The starting design is a 117-residue nanobody modelled against an NTF2 fold immunity protein from Bacteroidota, or possibly one domain of it. All structures and outcomes here come from a prediction model, so real binding may differ.

Target: MSKKETLVNPNPEIDGYISNAETAIKIAEAVWLPIYGEGIYNKKPFKAELKDSIWVVEGTVSPDKLGGAPYLRIQKKDGKILEVTHFQ

Starting design: QVQLVESGGGLVQAGDSLRLSCAASGRTSGIEELGWFRQAPGKERERVASILVSSGRTDYADSVKGRFTISRDNAKRTLYLQMNTLKPEDTAVYYCAALDPRLKNYWGQGTQVTVSS

Structure prediction before any mutation:
Amino acid sequence: MSKKETLVNPNPEIDGYISNAETAIKIAEAVWLPIYGEGIYNKKPFKAELKDSIWVVEGTVSPDKLGGAPYLRIQKKDGKILEVTHFQ
Amino acid sequence: QVQLVESGGGLVQAGDSLRLSCAASGRTSGIEELGWFRQAPGKERERVASILVSSGRTDYADSVKGRFTISRDNAKRTLYLQMNTLKPEDTAVYYCAALDPRLKNYWGQGTQVTVSS
């Protein structure tokens, strides 16, 4: 299976390397996992919103558990990580 | 690993007070948050009160605000829930919870509180 046949971002210089919410979420999981461990999967669903060319990715604060949700801000263009934290 | 054991539940009448205790043992260092949750039959578990270990800041569900008080005794490694002016709708199993730095929740077995009219 060719890796190029699964690409959906043919013009990254125009659209940015983080072109959609699904990609932003996958990057967030990869960043969060070594920091927080597999406990992040108790904070699903993960959602991403684009604002001013910045993806804001966050988990869900569950009313039936302690702790907040993981949070990440990442630039759409080049993937620069601007903020990683968790809410309480 | 953190172990939590609740006690102090029971059958009381509306208007009564109860104090729940939660004894913590094992590796309690690094715990970031402690709290009380409750679950009534057929309902989802809900937060009742919580306390941040570093600041002591507390948070309460609207339904218990002004009636319930969360507190801790660090020397005894014990979390408390003082429940005043109990109502039948407070009937539930009450659970103690602790949050570690990796966002993992630890739970006690629960203690039953039943408030009759």

Numbering runs sequentially along each chain, not by an antibody scheme, and residues are the binder's unless marked as the target's. A target loop, Asp64 to Gly67, lies against Glu33 of CDR1, framework residues Phe37, Arg45 and Trp107, and Ala97, Leu99 and Asn105 of CDR3. Further along CDR3, Arg102 and Leu103 meet helical target Tyr36, while Leu52 of CDR2 touches target Gln88. Each trial starts from the best design so far, and only improvements are kept.

Trial 1. Gly35 in CDR1 grazes target Leu66. Could Gly35Glu boost binding?

Result: No, it is predicted to reduce binding greatly, and the model finds no convincing way to dock the variant. A long, charged side chain may not fit beside this hydrophobic target residue.

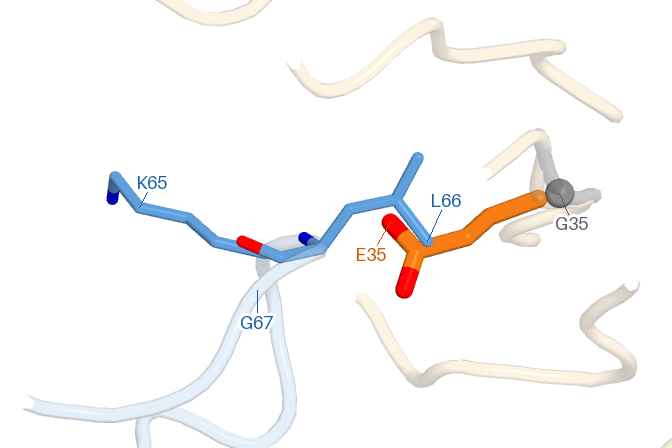
Gly35Glu near target Lys65, Leu66 and Gly67, with the old residue gray, the new one orange and the target's residues blue. Each close-up shows one of several predicted models, with close polar atoms joined by dashes; the text goes by what most predictions agree on, which may be fewer bonds.

Trial 2. Asn105 in CDR3 rests against target Leu66 and hydrogen-bonds to its backbone. Would Asn105Leu hurt how the binder sticks?

Result: No, it is predicted to help, and the edit is carried forward. Leu105 gives up the hydrogen bond but keeps a nonpolar contact that probably suits target Leu66 better. Shifts elsewhere may contribute: Arg47 gains a hydrogen bond to the backbone of target Pro63, and Ser54 one to target Gln88. Phe37 and Arg45 let go of target Asp64, and Arg45 leaves the like charge of target Lys65.

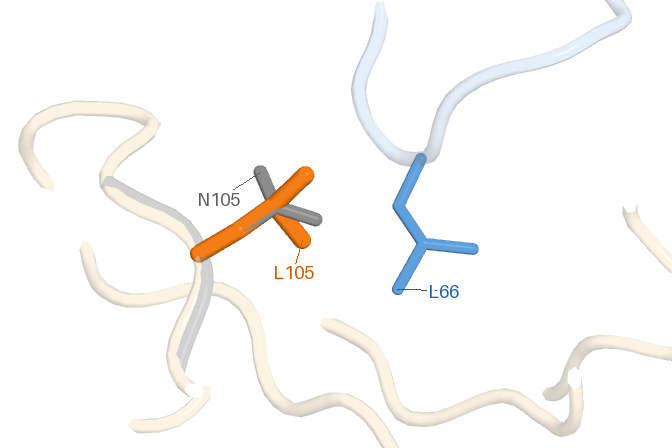
Asn105Leu beside target Leu66.

Trial 3. Leu99 in CDR3 lies against target Leu66. Does binding get worse or better with Leu99His?

Result: Much worse, as modelled, with no dependable binding position. In these surroundings, the more polar histidine may find nothing to make up for losing leucine's hydrophobic contact.

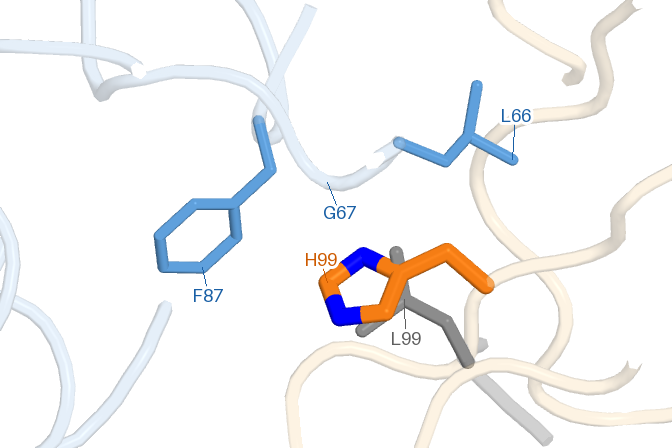
Leu99His near target Leu66, Gly67 and Phe87.

Trial 4. In CDR3, Ala97 brushes target Leu66, and Arg102 hydrogen-bonds to the backbone of target Ile35. Could Ala97Ser/Arg102Val strengthen binding?

Result: No, binding is expected to weaken. Ser97 meets target Leu66 and Val102 meets target Tyr36, but the bond to target Ile35 disappears, as do the hydrogen bonds from Arg47 and Ser54. Phe37 and Arg45 return to target Asp64, Arg45 with a salt bridge. The lost bonds may outweigh these gains, though neither edit can be blamed alone.

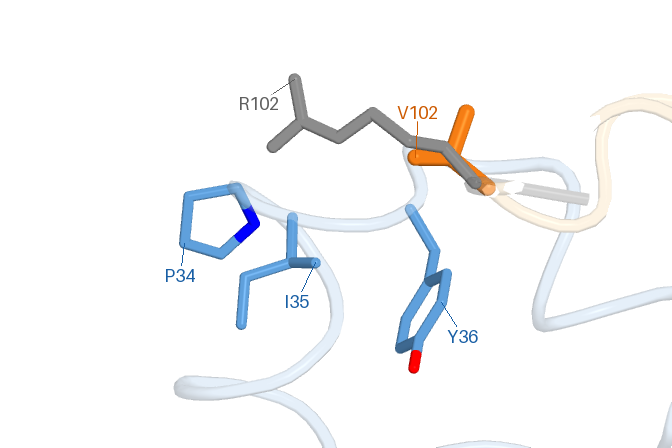
Arg102Val near target Pro34, Ile35 and Tyr36.

Trial 5. Leu34 in CDR1 and Ala97 in CDR3 each make only glancing contact with target Leu66. Would Leu34Thr/Ala97Pro hurt binding?

Result: Yes, it is predicted to hurt badly, leaving the docking uncertain. Proline restricts the backbone and threonine is more polar than leucine, so either could disturb the binder's own structure.

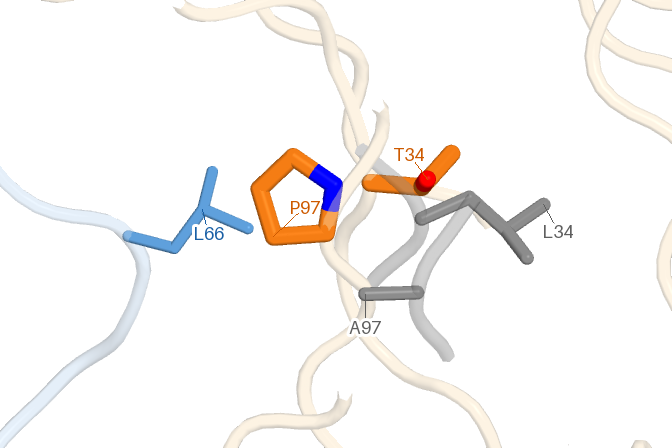
Leu34Thr/Ala97Pro around target Leu66.

Trial 6. Ala97 only skims target Leu66. Is binding worse or better with Ala97Leu?

Result: Worse, according to the prediction. Leu97 makes fuller contact with target Leu66, so the contacts do not explain the decline. There may be little room here.

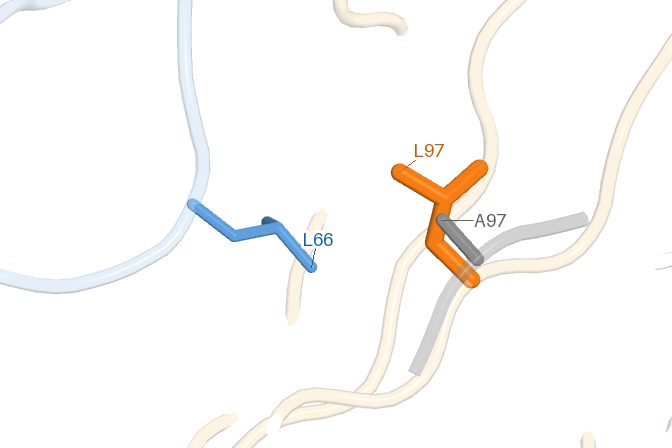
Ala97Leu beside target Leu66.

Trial 7. Arg102 donates a hydrogen bond to the backbone of target Ile35. Could Arg102Met improve binding?

Result: No, it is expected to reduce binding. Met102 still reaches target Ile35, but its side chain cannot donate a hydrogen bond, which probably accounts for the loss.

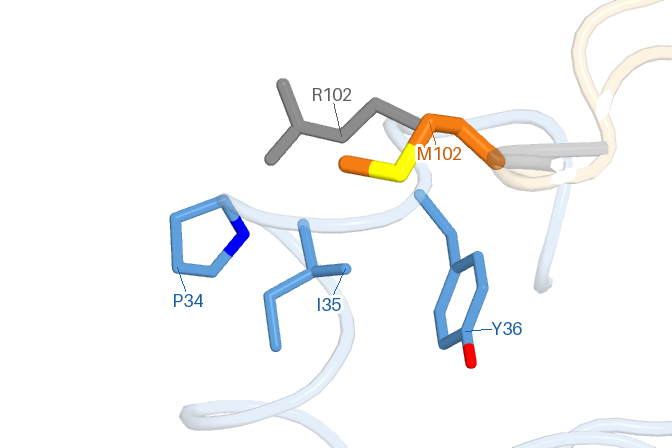
Arg102Met near target Pro34, Ile35 and Tyr36.

Trial 8. In CDR3, Leu103 sits against target Tyr36 and His86, which Pro101 only grazes. Would Pro101Asp/Leu103Lys weaken binding?

Result: Yes, a large loss is expected, and no reliable complex emerges. Two charges beside these target rings may be costly to bury, although their separate effects are unknown.

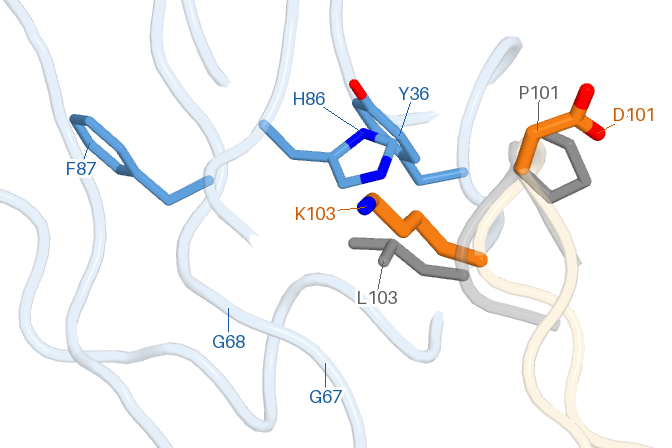
Pro101Asp/Leu103Lys near target Tyr36, His86 and Phe87.

Trial 9. Leu99 contacts target Leu66, and Leu103 contacts target Tyr36 and His86. Which way does binding go with Leu99Gln/Leu103Glu?

Result: It is predicted to get far worse, and the model cannot place the binder with confidence. Both hydrophobic contacts give way to polar groups, and either edit could be responsible.

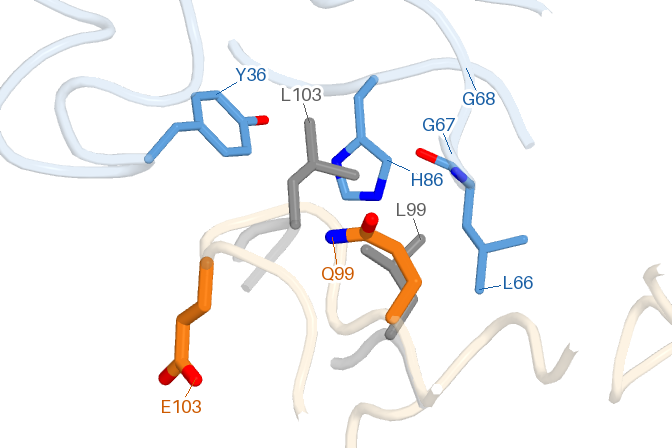
Leu99Gln/Leu103Glu near target Tyr36, Leu66 and His86.

Trial 10. Leu105 leans on target Leu66. Could Leu105Tyr boost binding?

Result: No, predicted binding falls sharply, with no credible docking. The rigid ring may be too bulky for a site that accommodates asparagine or leucine.

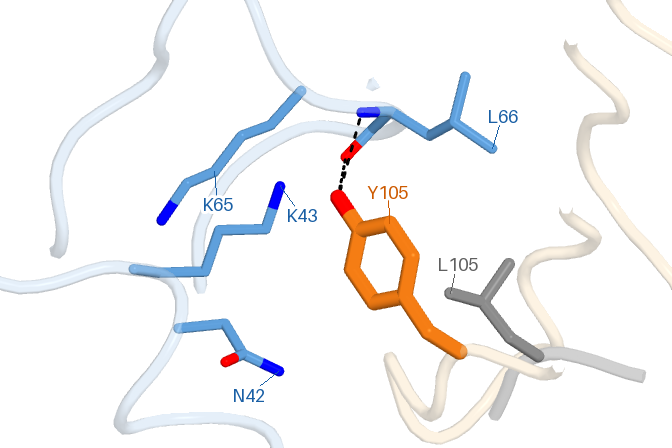
Leu105Tyr near target Asn42, Lys43, Lys65 and Leu66.

Trial 11. Leu103 touches the rings of target Tyr36 and His86. Would Leu103Asp hurt binding?

Result: Yes, it is predicted to hurt severely, and the binder's placement becomes doubtful. Aspartate is close to leucine in shape but charged, so this single edit suggests that the site needs a nonpolar side chain.

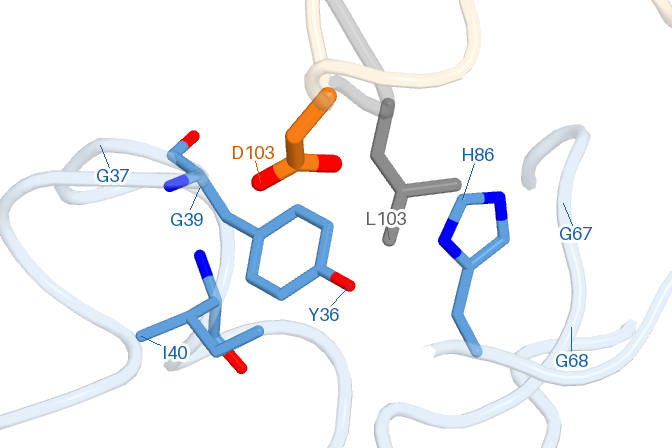
Leu103Asp near target Tyr36, Ile40 and His86.

Trial 12. In the best design so far, Glu32 of CDR1 lies against target His86 and hydrogen-bonds to it. Is binding worse or better with Glu32Phe?

Result: Much worse, as computed, with no trustworthy arrangement. Phenylalanine could in principle stack with histidine, but it cannot replace the hydrogen bond.

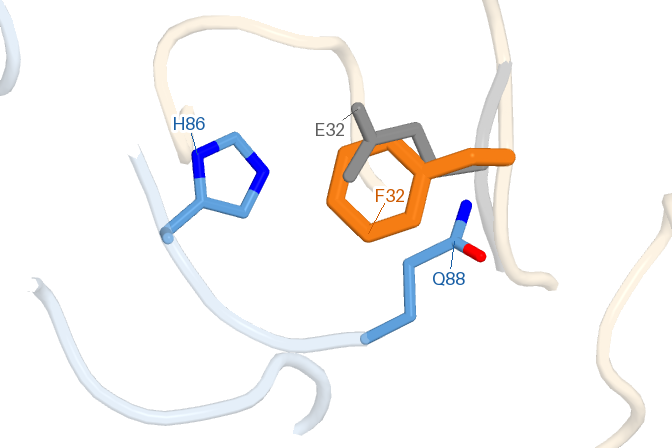
Glu32Phe near target His86 and Gln88.

Trial 13. Leu34 has only a light contact with target Leu66. Could Leu34Ile strengthen binding?

Result: No, it is predicted to weaken binding. Ile34 touches target Leu66 just as lightly, so the interface offers no explanation. Branching nearer the backbone may fit the nanobody's own fold less well.

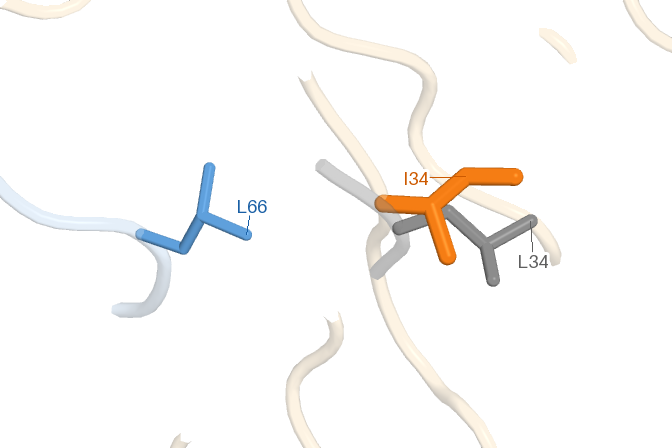
Leu34Ile beside target Leu66.

Trial 14. Glu32 hydrogen-bonds to target His86, and Leu52 in CDR2 rests on target Gln88. Would Glu32Asp/Leu52Thr harm binding?

Result: Yes, a steep drop is predicted, and the docking is unresolved. Aspartate keeps the charge but may fall short of the histidine, while threonine offers less nonpolar surface. Either could matter.

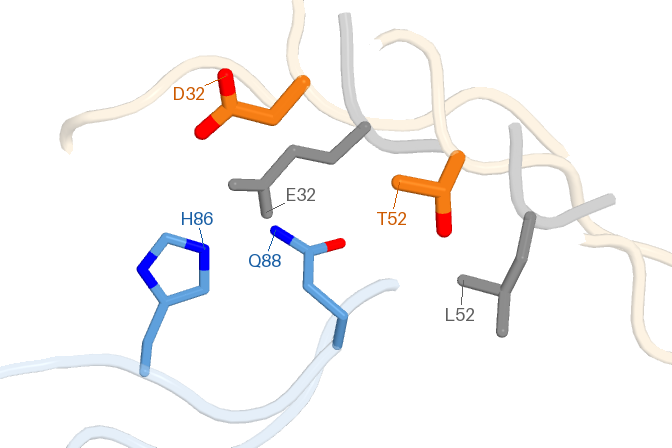
Glu32Asp/Leu52Thr near target His86 and Gln88.

Trial 15. Glu32 offers target His86 both close contact and a hydrogen bond. Does binding get worse or better with Glu32Leu?

Result: Far worse, as modelled, without a convincing complex. Together with the phenylalanine variant, this suggests that nonpolar contact cannot stand in for glutamate's bond.

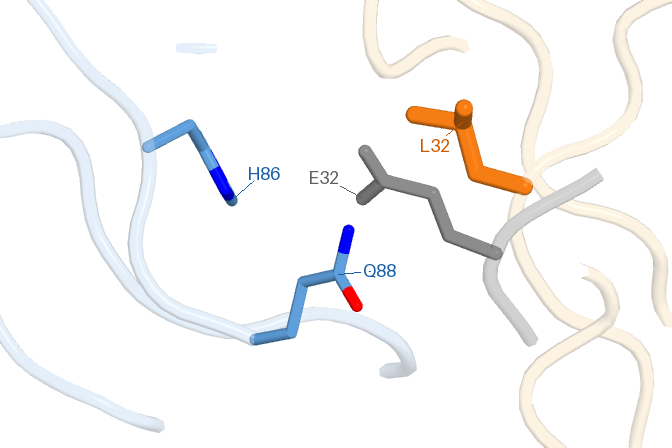
Glu32Leu near target His86 and Gln88.

Trial 16. Leu52 touches target Gln88, and Arg102 bonds to the backbone of target Ile35. Could Leu52Asn/Arg102Val boost binding?

Result: No, it is expected to reduce binding greatly, and no firm placement is found. Val102 causes no such collapse alongside Ser97 in trial 4, which hints that losing Leu52 adds to the damage, though neither edit is tested alone.

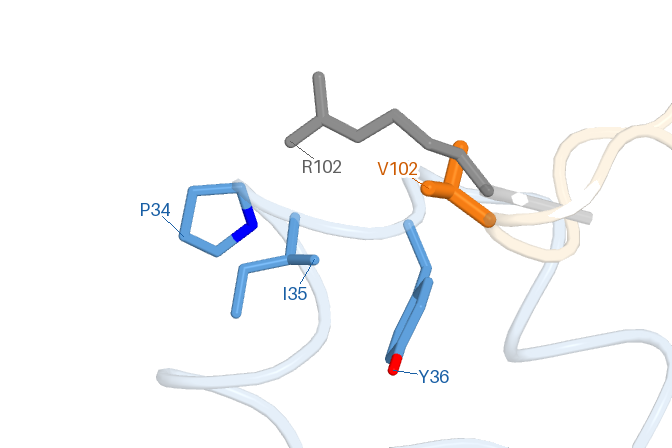
Arg102Val near target Pro34, Ile35 and Tyr36.

Trial 17. Arg102 hydrogen-bonds to the backbone of target Ile35, while Leu103 meets target Tyr36 and His86. Would Arg102Lys/Leu103Thr hurt binding?

Result: Yes, it is expected to hurt considerably, leaving the binding position unclear. Lysine retains the charge but not arginine's bonding geometry, and threonine is smaller and more polar than leucine. Both could contribute.

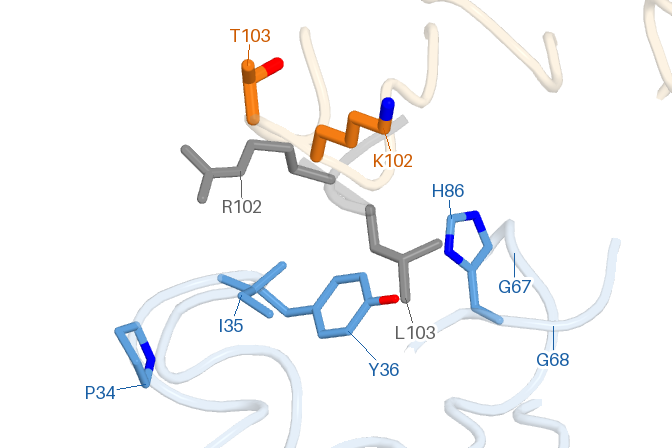
Arg102Lys/Leu103Thr near target Ile35, Tyr36 and His86.

Trial 18. Pro101 brushes target Tyr36 and His86, and Leu103 presses against both. Is binding worse or better with Pro101Trp/Leu103Phe?

Result: Better, according to the prediction, and both edits are carried forward. Trp101 lies against target Ile35 and Tyr36. Phe103 nestles among target Tyr36, Gly39, Ile40, Lys43, Ala69, Pro70 and His86, and its backbone hydrogen-bonds to target Asn42. Arg102 gains a bond to the backbone of target Tyr36, and Leu99 reaches target Gly67. The rings probably fill the space between the target's helix and strands more fully, but the credit cannot be split between them.

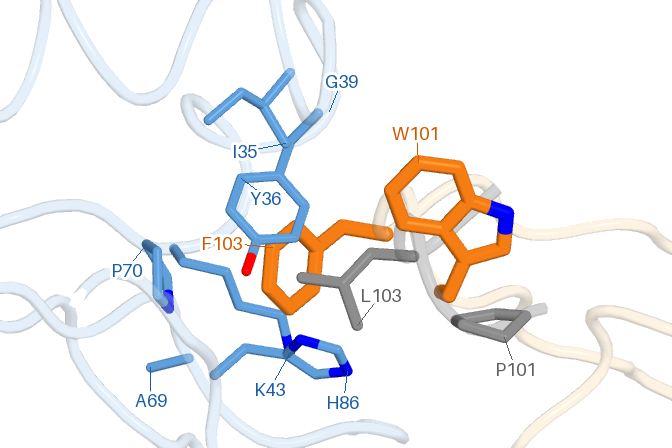
Pro101Trp/Leu103Phe among target Ile35, Tyr36, Lys43, Pro70 and His86.

Trial 19. Leu99 now contacts target Leu66 and Gly67. Could Leu99His boost binding with Trp101 and Phe103 in place?

Result: Yes, it is predicted to boost binding, and it is kept. His99 retains both contacts and also lies against target Lys43, forming a hydrogen bond with it. Phe37 adds a contact with target Lys65, and Phe103 one with target Gly68. The same edit fares very poorly in trial 3, so the aromatic pair probably positions CDR3 where histidine can find a polar partner.

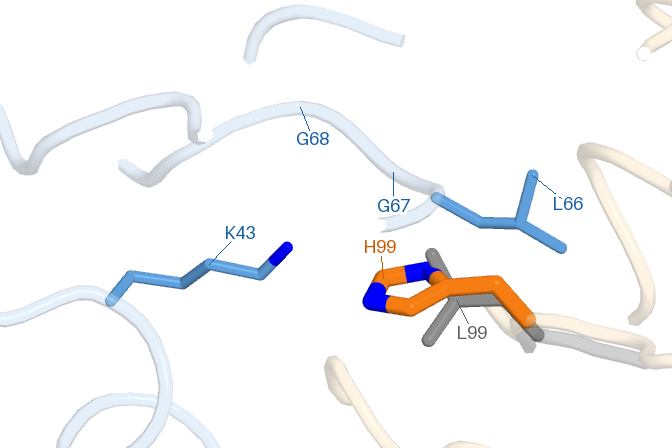
Leu99His near target Lys43, Leu66, Gly67 and Gly68.

The best design overall carries Leu99His/Pro101Trp/Leu103Phe/Asn105Leu. It is predicted to bind far better than the starting design, with a confidently modelled interface.

Final design: QVQLVESGGGLVQAGDSLRLSCAASGRTSGIEELGWFRQAPGKERERVASILVSSGRTDYADSVKGRFTISRDNAKRTLYLQMNTLKPEDTAVYYCAAHDWRFKLYWGQGTQVTVSS

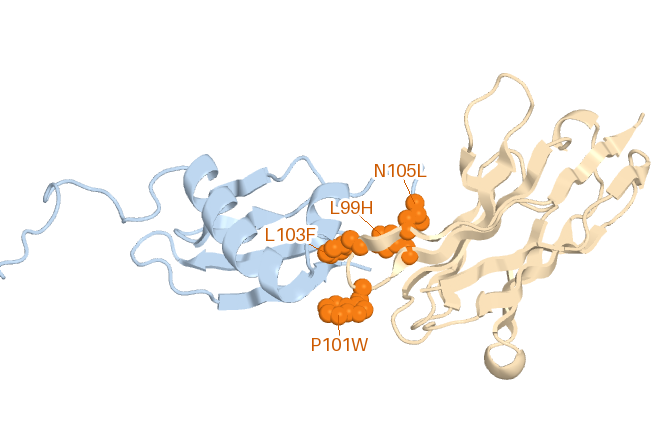
The whole final complex, with the target pale blue, the binder pale orange and the side chains that differ from the start as orange spheres.

The predictions favor a binder that surrounds target Leu66 and fills the space beside target Tyr36. Around target Leu66, they favor leucine at 105 alongside Glu33 and Phe37, with Gly35 and Ala97 left small and Leu34 unchanged. Beside target Tyr36, they favor the aromatic pair Trp101 and Phe103. Histidine at 99, bonding to target Lys43, is favored only with that pair present, and leucine does better without it.

The preferred polar contacts come from Glu32 to target His86 and from Arg102 to the backbone of target Ile35 and Tyr36. Arg47 and Ser54 add hydrogen bonds, and Leu52 rests on target Gln88. The predictions argue against charged or polar side chains at 103, tyrosine at 105, extra bulk at 35 or 97, and trading the hydrogen bonds of Glu32 or Arg102 for nonpolar contact.